Side-chain replacements in a minibinder against a bacterial FCP1 homology domain-containing protein

The target was a bacterial FCP1 homology domain-containing protein, represented by this sequence: MRISFDLDDTLFVSEEKFKVEAPLRFPFCAIYKERLRLGTIALMKALREQGMELWVYTTSFRSEQYIRGLFRCYGIKFDNIVNGARHAREVQAGHTEAMPSKYPSKYRIDLHIDDDRSVAENGRTYGFHVWIVGGQDDNWTDHILKEIERIRKNGAS

The starting design was a minibinder of 77 residues: GSPFTDADYERMYNSPEARRMFEEAFGQNPDTSPNFREFLVKFFAFLNADTEEEADRAFDEFAAFADELEAARAARQ

Structure prediction before any mutation:
């Protein structure tokens, strides 16, 4: 399965509002200011062990190099990254109408993880599967793992 | 987004905070040791890596250099 993750307010959270992974050490903390929601490292490890393909899908204009470097410091590797620039070029370009802010099915993404319910609403309209993580959900990673297992069982050949 | 530039390097090289943290971590004066420059060169090679393989190699080279600096500090005690 191919699983994509939003960044801001999904994996990148405020320490004031969320439990977070240990901060990066010098010199990485001087460049990468983002904090990861607690459980992110264990989740990505578990998904890799299950043979999942891991993608980033973000509306932010952070470069792919920036995103890869940041996650490398946490021992996390993504197979692909769709940032705001790539989305604009590959999804919105050539359309006069506004395309959805994220279009995971164009990239054959089986499940997209986001915090923004409008993305889930677009999933119903444009035919892609979104899982919404709650801000107060300390079990958010277990819920994602259960949803992935549900999809695998329903799609198993 | 864009890769980190020469201006970003110069900003960090001249940063009093970065210089203080380097001295605290490795016990070397960045004004007299060439190791601060090499430390930043290796760090920016990681930051600007174009592929996952280059990033991993650059990260390992940076970590190995940091380990050498830590070992040199321990040997001075």
């Amino acid at each position: 399965m191919r699983i994509s993750f939003d960044l801001d307010d999904t994996l990148f959270v405020s320490e004031e509002k969320f439990k977070v992974e240990a901060p990066l050490r010098f010199p990485f903390c001087a460049i990468y200011k983002e904090r990861l929601r607690l459980g992110t490292i264990a989740l990505m490890k578990a998904l890799r062990e299950q043979g999942m393909e891991l993608w980033v899908y973000t509306t932010s204009f952070r470069s792919e190099q920036y995103i890869r470097g940041l996650f490398r410091c946490y021992g996390i590797k993504f197979d692909n990254i769709v940032n705001g620039a790539r989305h604009a070029r590959e999804v919105q370009a050539g359309h006069t109408e506004a395309m959805p802010s994220k279009y995971p099915s164009k990239y054959r993404i089986d499940l997209h993880i986001d915090d923004d319910r409008s993305v889930a609403e677009n999933g119903r309209t444009y035919g892609f599967h979104v899982w919404i993580v709650g801000g107060q959900d300390d079990n958010w990673t277990d819920h994602i793992l259960k949803e992935i297992e549900r999809i695998r069982k329903n799609g198993a050949s | 987004g864009s890769p980190f530039t020469d201006a970003d390097y110069e900003r960090m090289y001249n940063s009093p905070e970065a210089r203080r943290m380097f001295e605290e971590a490795f016990g070397q004066n960045p004004d007299t040791s060439p190791n601060f420059r090499e430390f930043l060169v290796k760090f920016f090679a990681f930051l600007n890596a174009d592929t996952e393989e280059e990033a991993d190699r650059a990260f390992d080279e940076f970590a190995a250099f940091a380990d050498e600096l830590e070992a040199a500090r321990a040997a001075r005690q």

All structures and binding outcomes described here were predicted in silico rather than measured.

In the first step, F43M+A49H left predicted affinity about unchanged. In binder helix 3, Met43 lay against target Pro27, Phe28 and Ile31, as Phe43 had. In the following loop, Ala49 had only grazed target Gln65, whereas His49 hydrogen-bonded to target Gln65 and Arg68. Either both replacements were neutral or their effects cancelled. The starting design remained the parent sequence, meaning the best design so far, on which the next step was built.

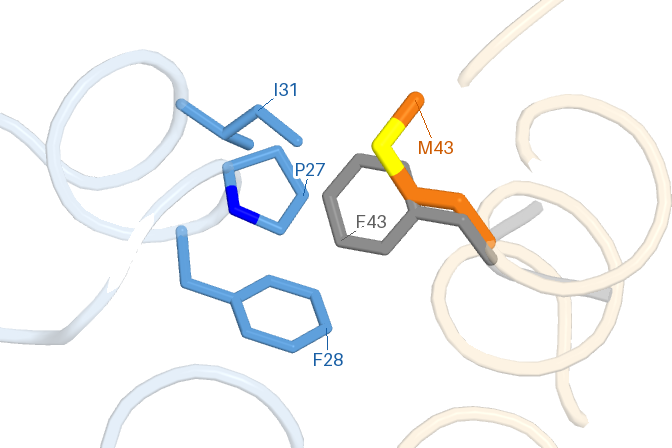
F43M beside target Pro27, Phe28 and Ile31, with the old side chain in gray, the new one in orange and target residues in blue. Here and below, any dashes link polar atoms that lie close in one sampled model; the discussion ignores those that don't recur across predictions.

Benchmarked against the parent sequence, the F43W variant ranked far lower for predicted binding and was dropped. It could not be placed on the target with confidence, so its contacts were unknown. The larger indole may not have fitted where the phenyl ring had met target Pro27, Phe28 and Ile31.

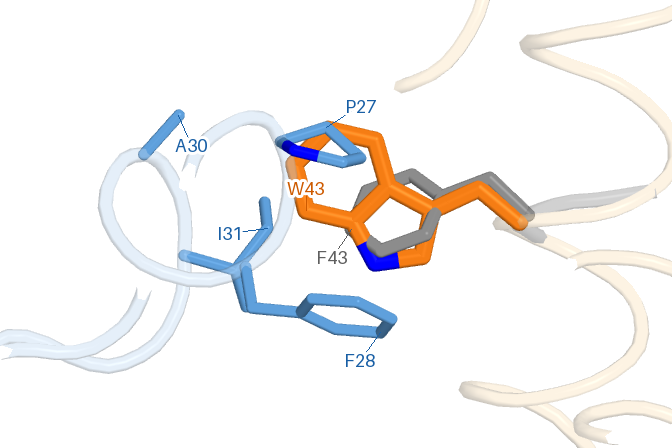
F43W laid onto the earlier design's pose, with target Pro27, Phe28, Ala30 and Ile31.

The predicted outcome of F22L for engagement of the target was a loss, and it was not kept. Phe22, in binder helix 2, had rested against Phe26 in a target loop, but Leu22 scarcely reached it. Leucine, although hydrophobic, probably lacked the reach and flat face that suited this aromatic partner.

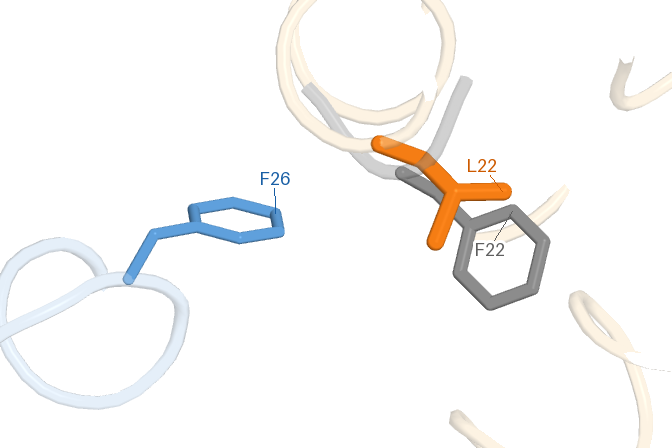
F22L beside target Phe26.

With A18W+A49L, the modelled grip on the target neither tightened nor loosened appreciably, and the parent sequence stood. In binder helix 2, Ala18 had only brushed target Phe26, while Trp18 covered target Phe26, Pro27, Ala30 and Ile31. Binder Leu49 made a backbone hydrogen bond to target Gln65. However, binder Phe46 lost target Cys73, and binder Leu47 lost target Ile31 and Tyr32, so gains on helix 2 may have been offset on helix 3.

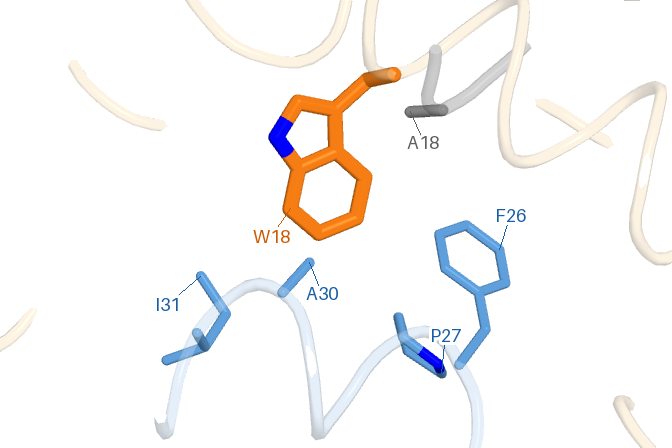
A18W with target Phe26, Pro27, Ala30 and Ile31.

The F46N+L47F variant was predicted to engage the target less strongly than the parent sequence did, and was set aside. Phe46, in binder helix 3, had spanned target Phe28, Gly69, Arg72 and Cys73, whereas the small, polar Asn46 made only glancing contact with Phe28 and Arg72. Binder Phe47 retained the leucine's contacts with target Ile31 and Tyr32 and added Phe28. Losing the ring at position 46 seemed the likelier cause, though neither replacement was tested alone.

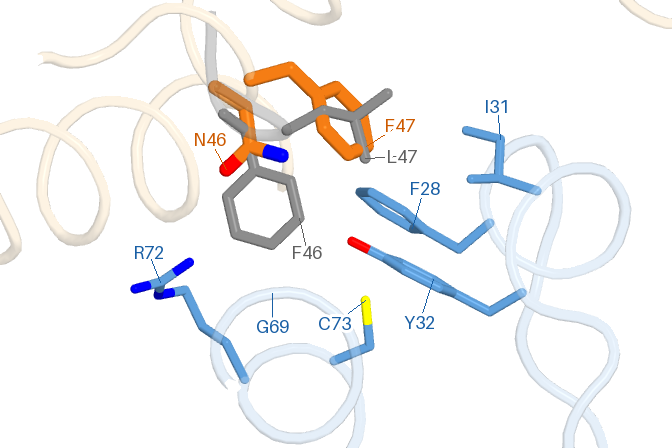
F46N+L47F with target Phe28, Ile31, Tyr32, Gly69, Arg72 and Cys73.

In silico, A55M raised affinity for the target by a large margin, and this variant became the parent sequence. Ala55, in binder helix 4, had made no lasting contact, but Met55 reached Arg68, Gly69 and Arg72 on a target helix. Glycine leaves a hollow on a helix surface, and the flexible methionine plausibly filled it while lying against the aliphatic stems of the arginines.

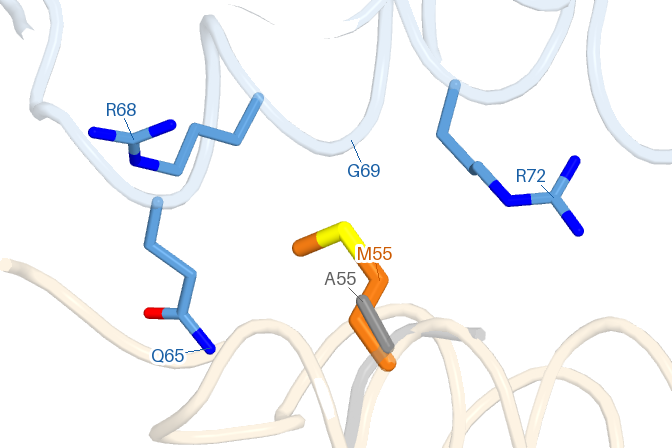
A55M with target Gln65, Arg68, Gly69 and Arg72.

The effect of N48M on this binder was to raise its predicted affinity, and it was carried forward with A55M. Asn48, at the end of binder helix 3, had made a backbone hydrogen bond to target Gln65, which Met48 hardly touched, so the local contacts did not explain the gain. The benefit may have been indirect, since binder Ser2 now settled against target Gln65, and binder Pro3 and Phe4 against target Tyr66.

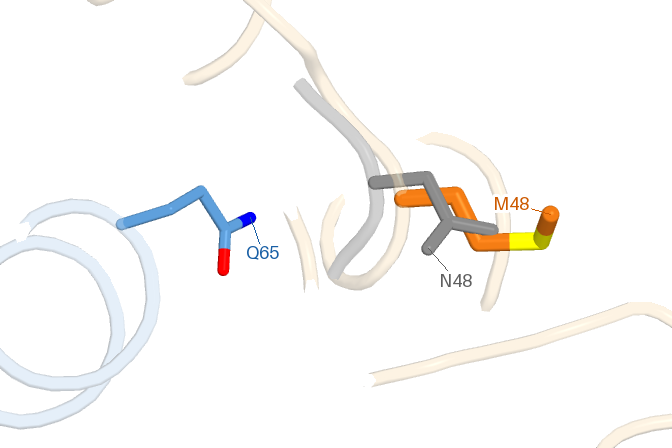
N48M beside target Gln65.

Compared with this parent sequence, the F4V variant ranked lower for computed binding and was not retained. Phe4, in the binder's N-terminal loop, had bridged target Ile31 and Tyr66. Val4 held neither, and binder Ser2 and Pro3 also lost their contacts, suggesting that the ring had anchored the whole segment.

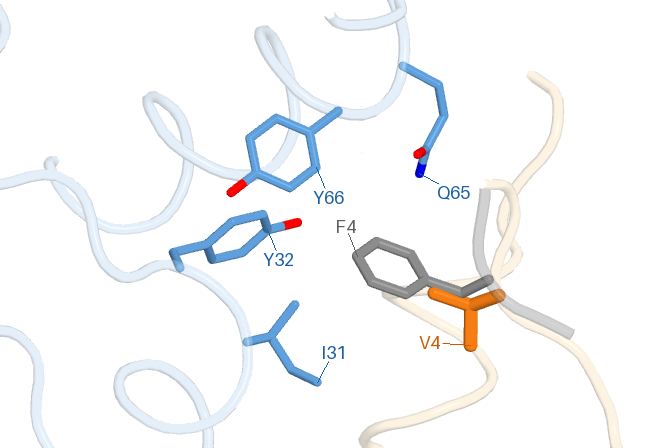
F4V with target Ile31, Tyr32, Gln65 and Tyr66.

For F43Q, the outcome was a large loss in predicted engagement, and the parent sequence was kept. Binder Gln43 still met target Ile31 but gave up Pro27 and Phe28, and the binder's N-terminal loop lost contacts too. A polar amide was probably a poor match for this nonpolar patch, across which methionine had earlier maintained contact.

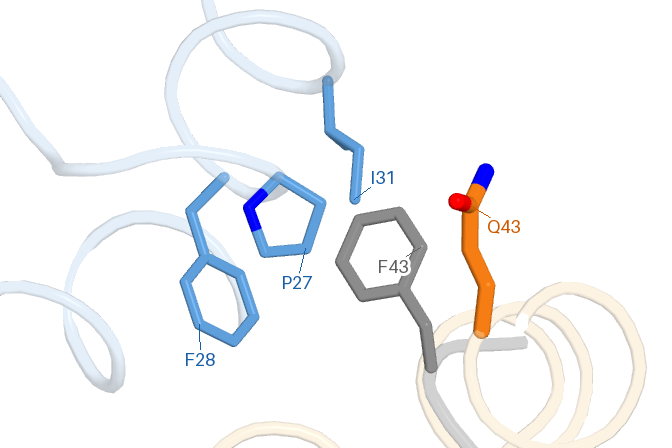
F43Q with target Pro27, Phe28 and Ile31.

The computed grip of the F59E variant loosened, and it was discarded. Phe59, in binder helix 4, had lain against target Phe28, Arg72 and Cys73. Glu59 exchanged that packing for a salt bridge to Arg72, while binder Asp60 lost its own bridge to the same arginine. The new carboxylate thus appeared to displace an existing partner at the cost of hydrophobic contact.

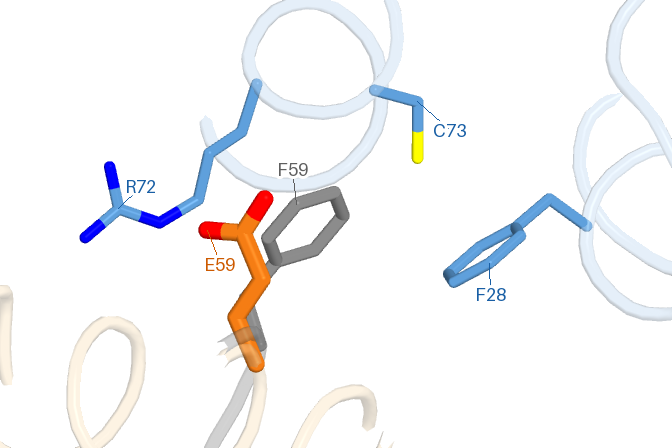
F59E with target Phe28, Arg72 and Cys73.

The D56E variant was expected to engage the target far less strongly than the parent sequence, and was not adopted. Asp56, in binder helix 4, had formed salt bridges with target Arg72 and Lys77, whereas Glu56 had no stable contact. Because the charge was unchanged, the result suggested that this site depended on the shorter reach of aspartate.

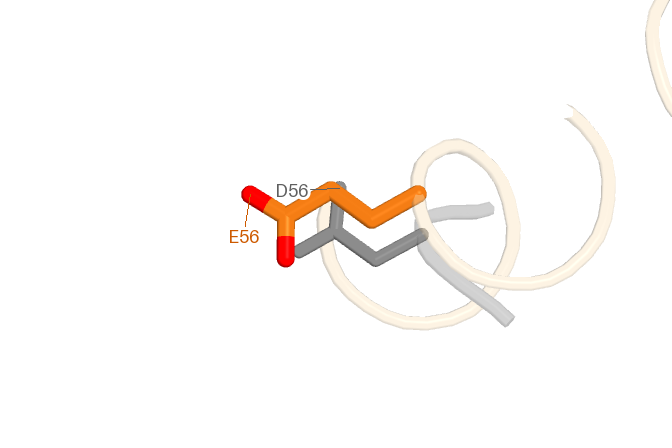
D56E with the old binder laid onto the new pose and no target residue close enough to draw.

In silico, E10D made essentially no difference to affinity, and the parent sequence stayed in place. Neither Glu10 nor Asp10, in binder helix 1, made persistent contact with the target, which probably explained why exchanging the two acids mattered so little here.

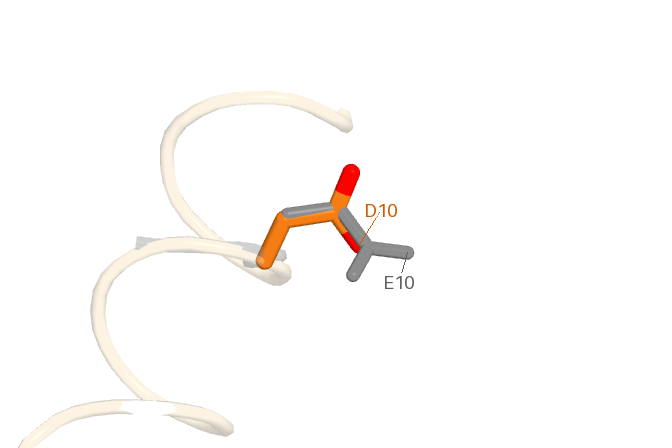
E10D, with no target residue close enough to draw.

What F43W+A49K did to the binder was to lower its predicted affinity sharply, and neither replacement was kept. Binder Trp43 touched target Pro27, Ala30 and Ile31 but no longer Phe28, and contacts from the binder's N-terminal loop were lost. Binder Lys49 preserved the backbone hydrogen bond to target Gln65 that Ala49 made in the parent sequence. Tryptophan was the likelier cause, given its earlier result alone.

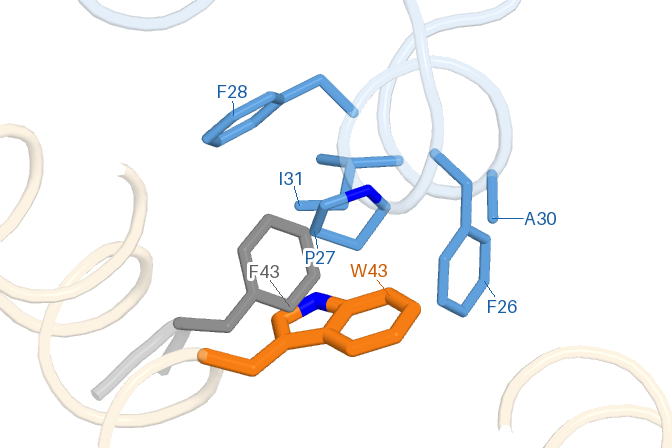
F43W with target Phe26, Pro27, Phe28, Ala30 and Ile31.

Set against the parent sequence, the E52P+D56E variant ranked far lower for modelled binding and was dropped. Binder Glu52 had formed a salt bridge with target Arg68, and binder Asp56 with target Arg72 and Lys77. Neither new residue held a contact, and the binder adopted a different pose. Proline removed a charge and may have disturbed helix 4, but D56E alone had already produced a large loss.

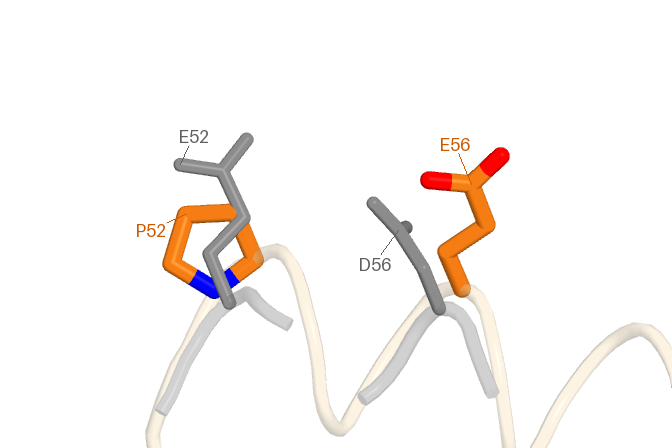
E52P+D56E with the old binder laid onto the new pose and no target residue near enough to draw.

The outcome of F39M+F62T for predicted engagement was an improvement, and both replacements entered the parent sequence. In binder helix 3, Phe39 had contacted target Phe26 and Pro27, and Met39 kept only Pro27. In helix 4, Thr62 met target Pro27 and Phe28, as Phe62 had. Elsewhere, binder Met21 gained target Ala30, the binder's own Phe26 gained target Phe26, and binder Phe46 gained target Tyr32, while binder Glu52 released target Arg68. Smaller side chains may have let their neighbours settle closer, although neither replacement could be credited separately.

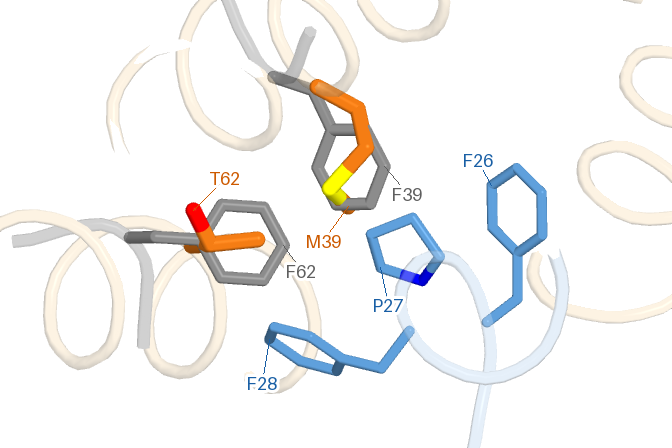
F39M+F62T with target Phe26, Pro27 and Phe28.

With F43V+A66R, the predicted grip on the target loosened, and the variant was set aside. Binder Val43 retained target Pro27 and Ile31 but fell short of Phe28. In binder helix 4, Ala66 had only skimmed target Arg25 and Phe26, whereas Arg66 pressed against Arg25, bringing like charges together. Lost packing, repulsion or both could have been responsible.

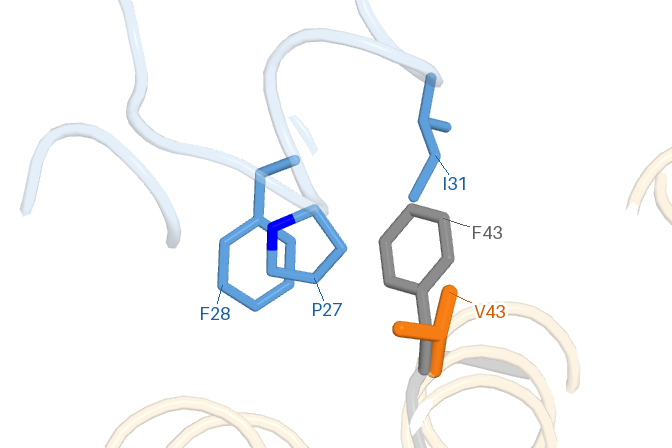
F43V with target Pro27, Phe28 and Ile31.

The F26Y variant was computed to engage the target about as strongly as the parent sequence did, and was not carried forward. In binder helix 2, Tyr26 preserved the ring contact with target Phe26 and added a hydrogen bond to that residue's backbone. Other packing around target Phe26 increased, but binder Glu52 lost its salt bridge to target Lys77. These changes may have balanced, or the hydrogen bond may merely have repaid the cost of removing water from the hydroxyl.

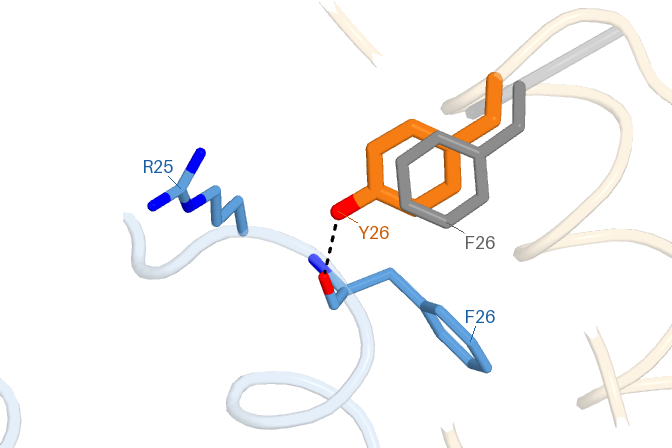
Binder F26Y with target Arg25 and Phe26.

The best design overall carried F39M+N48M+A55M+F62T, ranked far above the start for predicted binding and had a confidently modelled interface. Its sequence was: GSPFTDADYERMYNSPEARRMFEEAFGQNPDTSPNFREMLVKFFAFLMADTEEEMDRAFDETAAFADELEAARAARQ

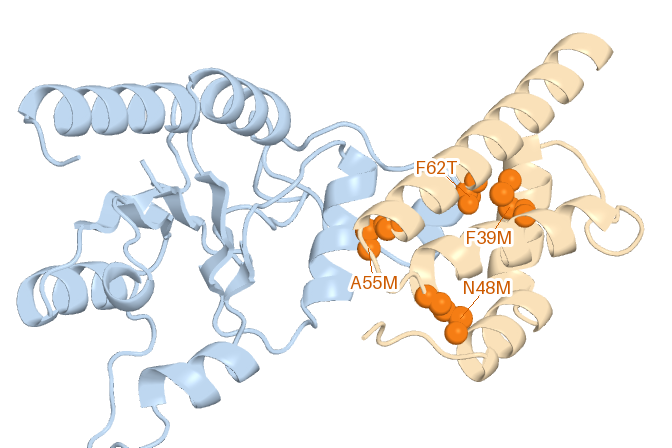
The final complex, with the target in pale blue, the binder in pale orange and the side chains that differ from the start as orange spheres.

Taken together, the predictions favored a binder that covered target Phe26, Pro27, Phe28 and Ile31 with hydrophobic side chains of suitable size. Phenylalanine was preferred at binder positions 4, 22, 43 and 59, and probably at 46. At position 43, methionine appeared tolerable within a paired replacement, whereas variants carrying tryptophan, glutamine or valine fared worse. More bulk was not always better, since binder Met39 and Thr62 together outranked a pair of phenylalanines. Methionine was also favored at binder position 55, against the target helix around Gly69, and at position 48, where its role seemed indirect.

Around this core, the predictions favored acidic residues facing the target's basic ones, most clearly binder Asp56 against target Arg72 and Lys77. In the best design, binder Glu52 also paired with target Lys77, binder Asp60 with target Arg72, and binder Asp67 and Glu70 with target Arg25, though none of these was tested alone. The predictions argued against lengthening binder Asp56, against trading interface rings for polar or charged side chains and, less certainly, against placing a positive charge beside target Arg25.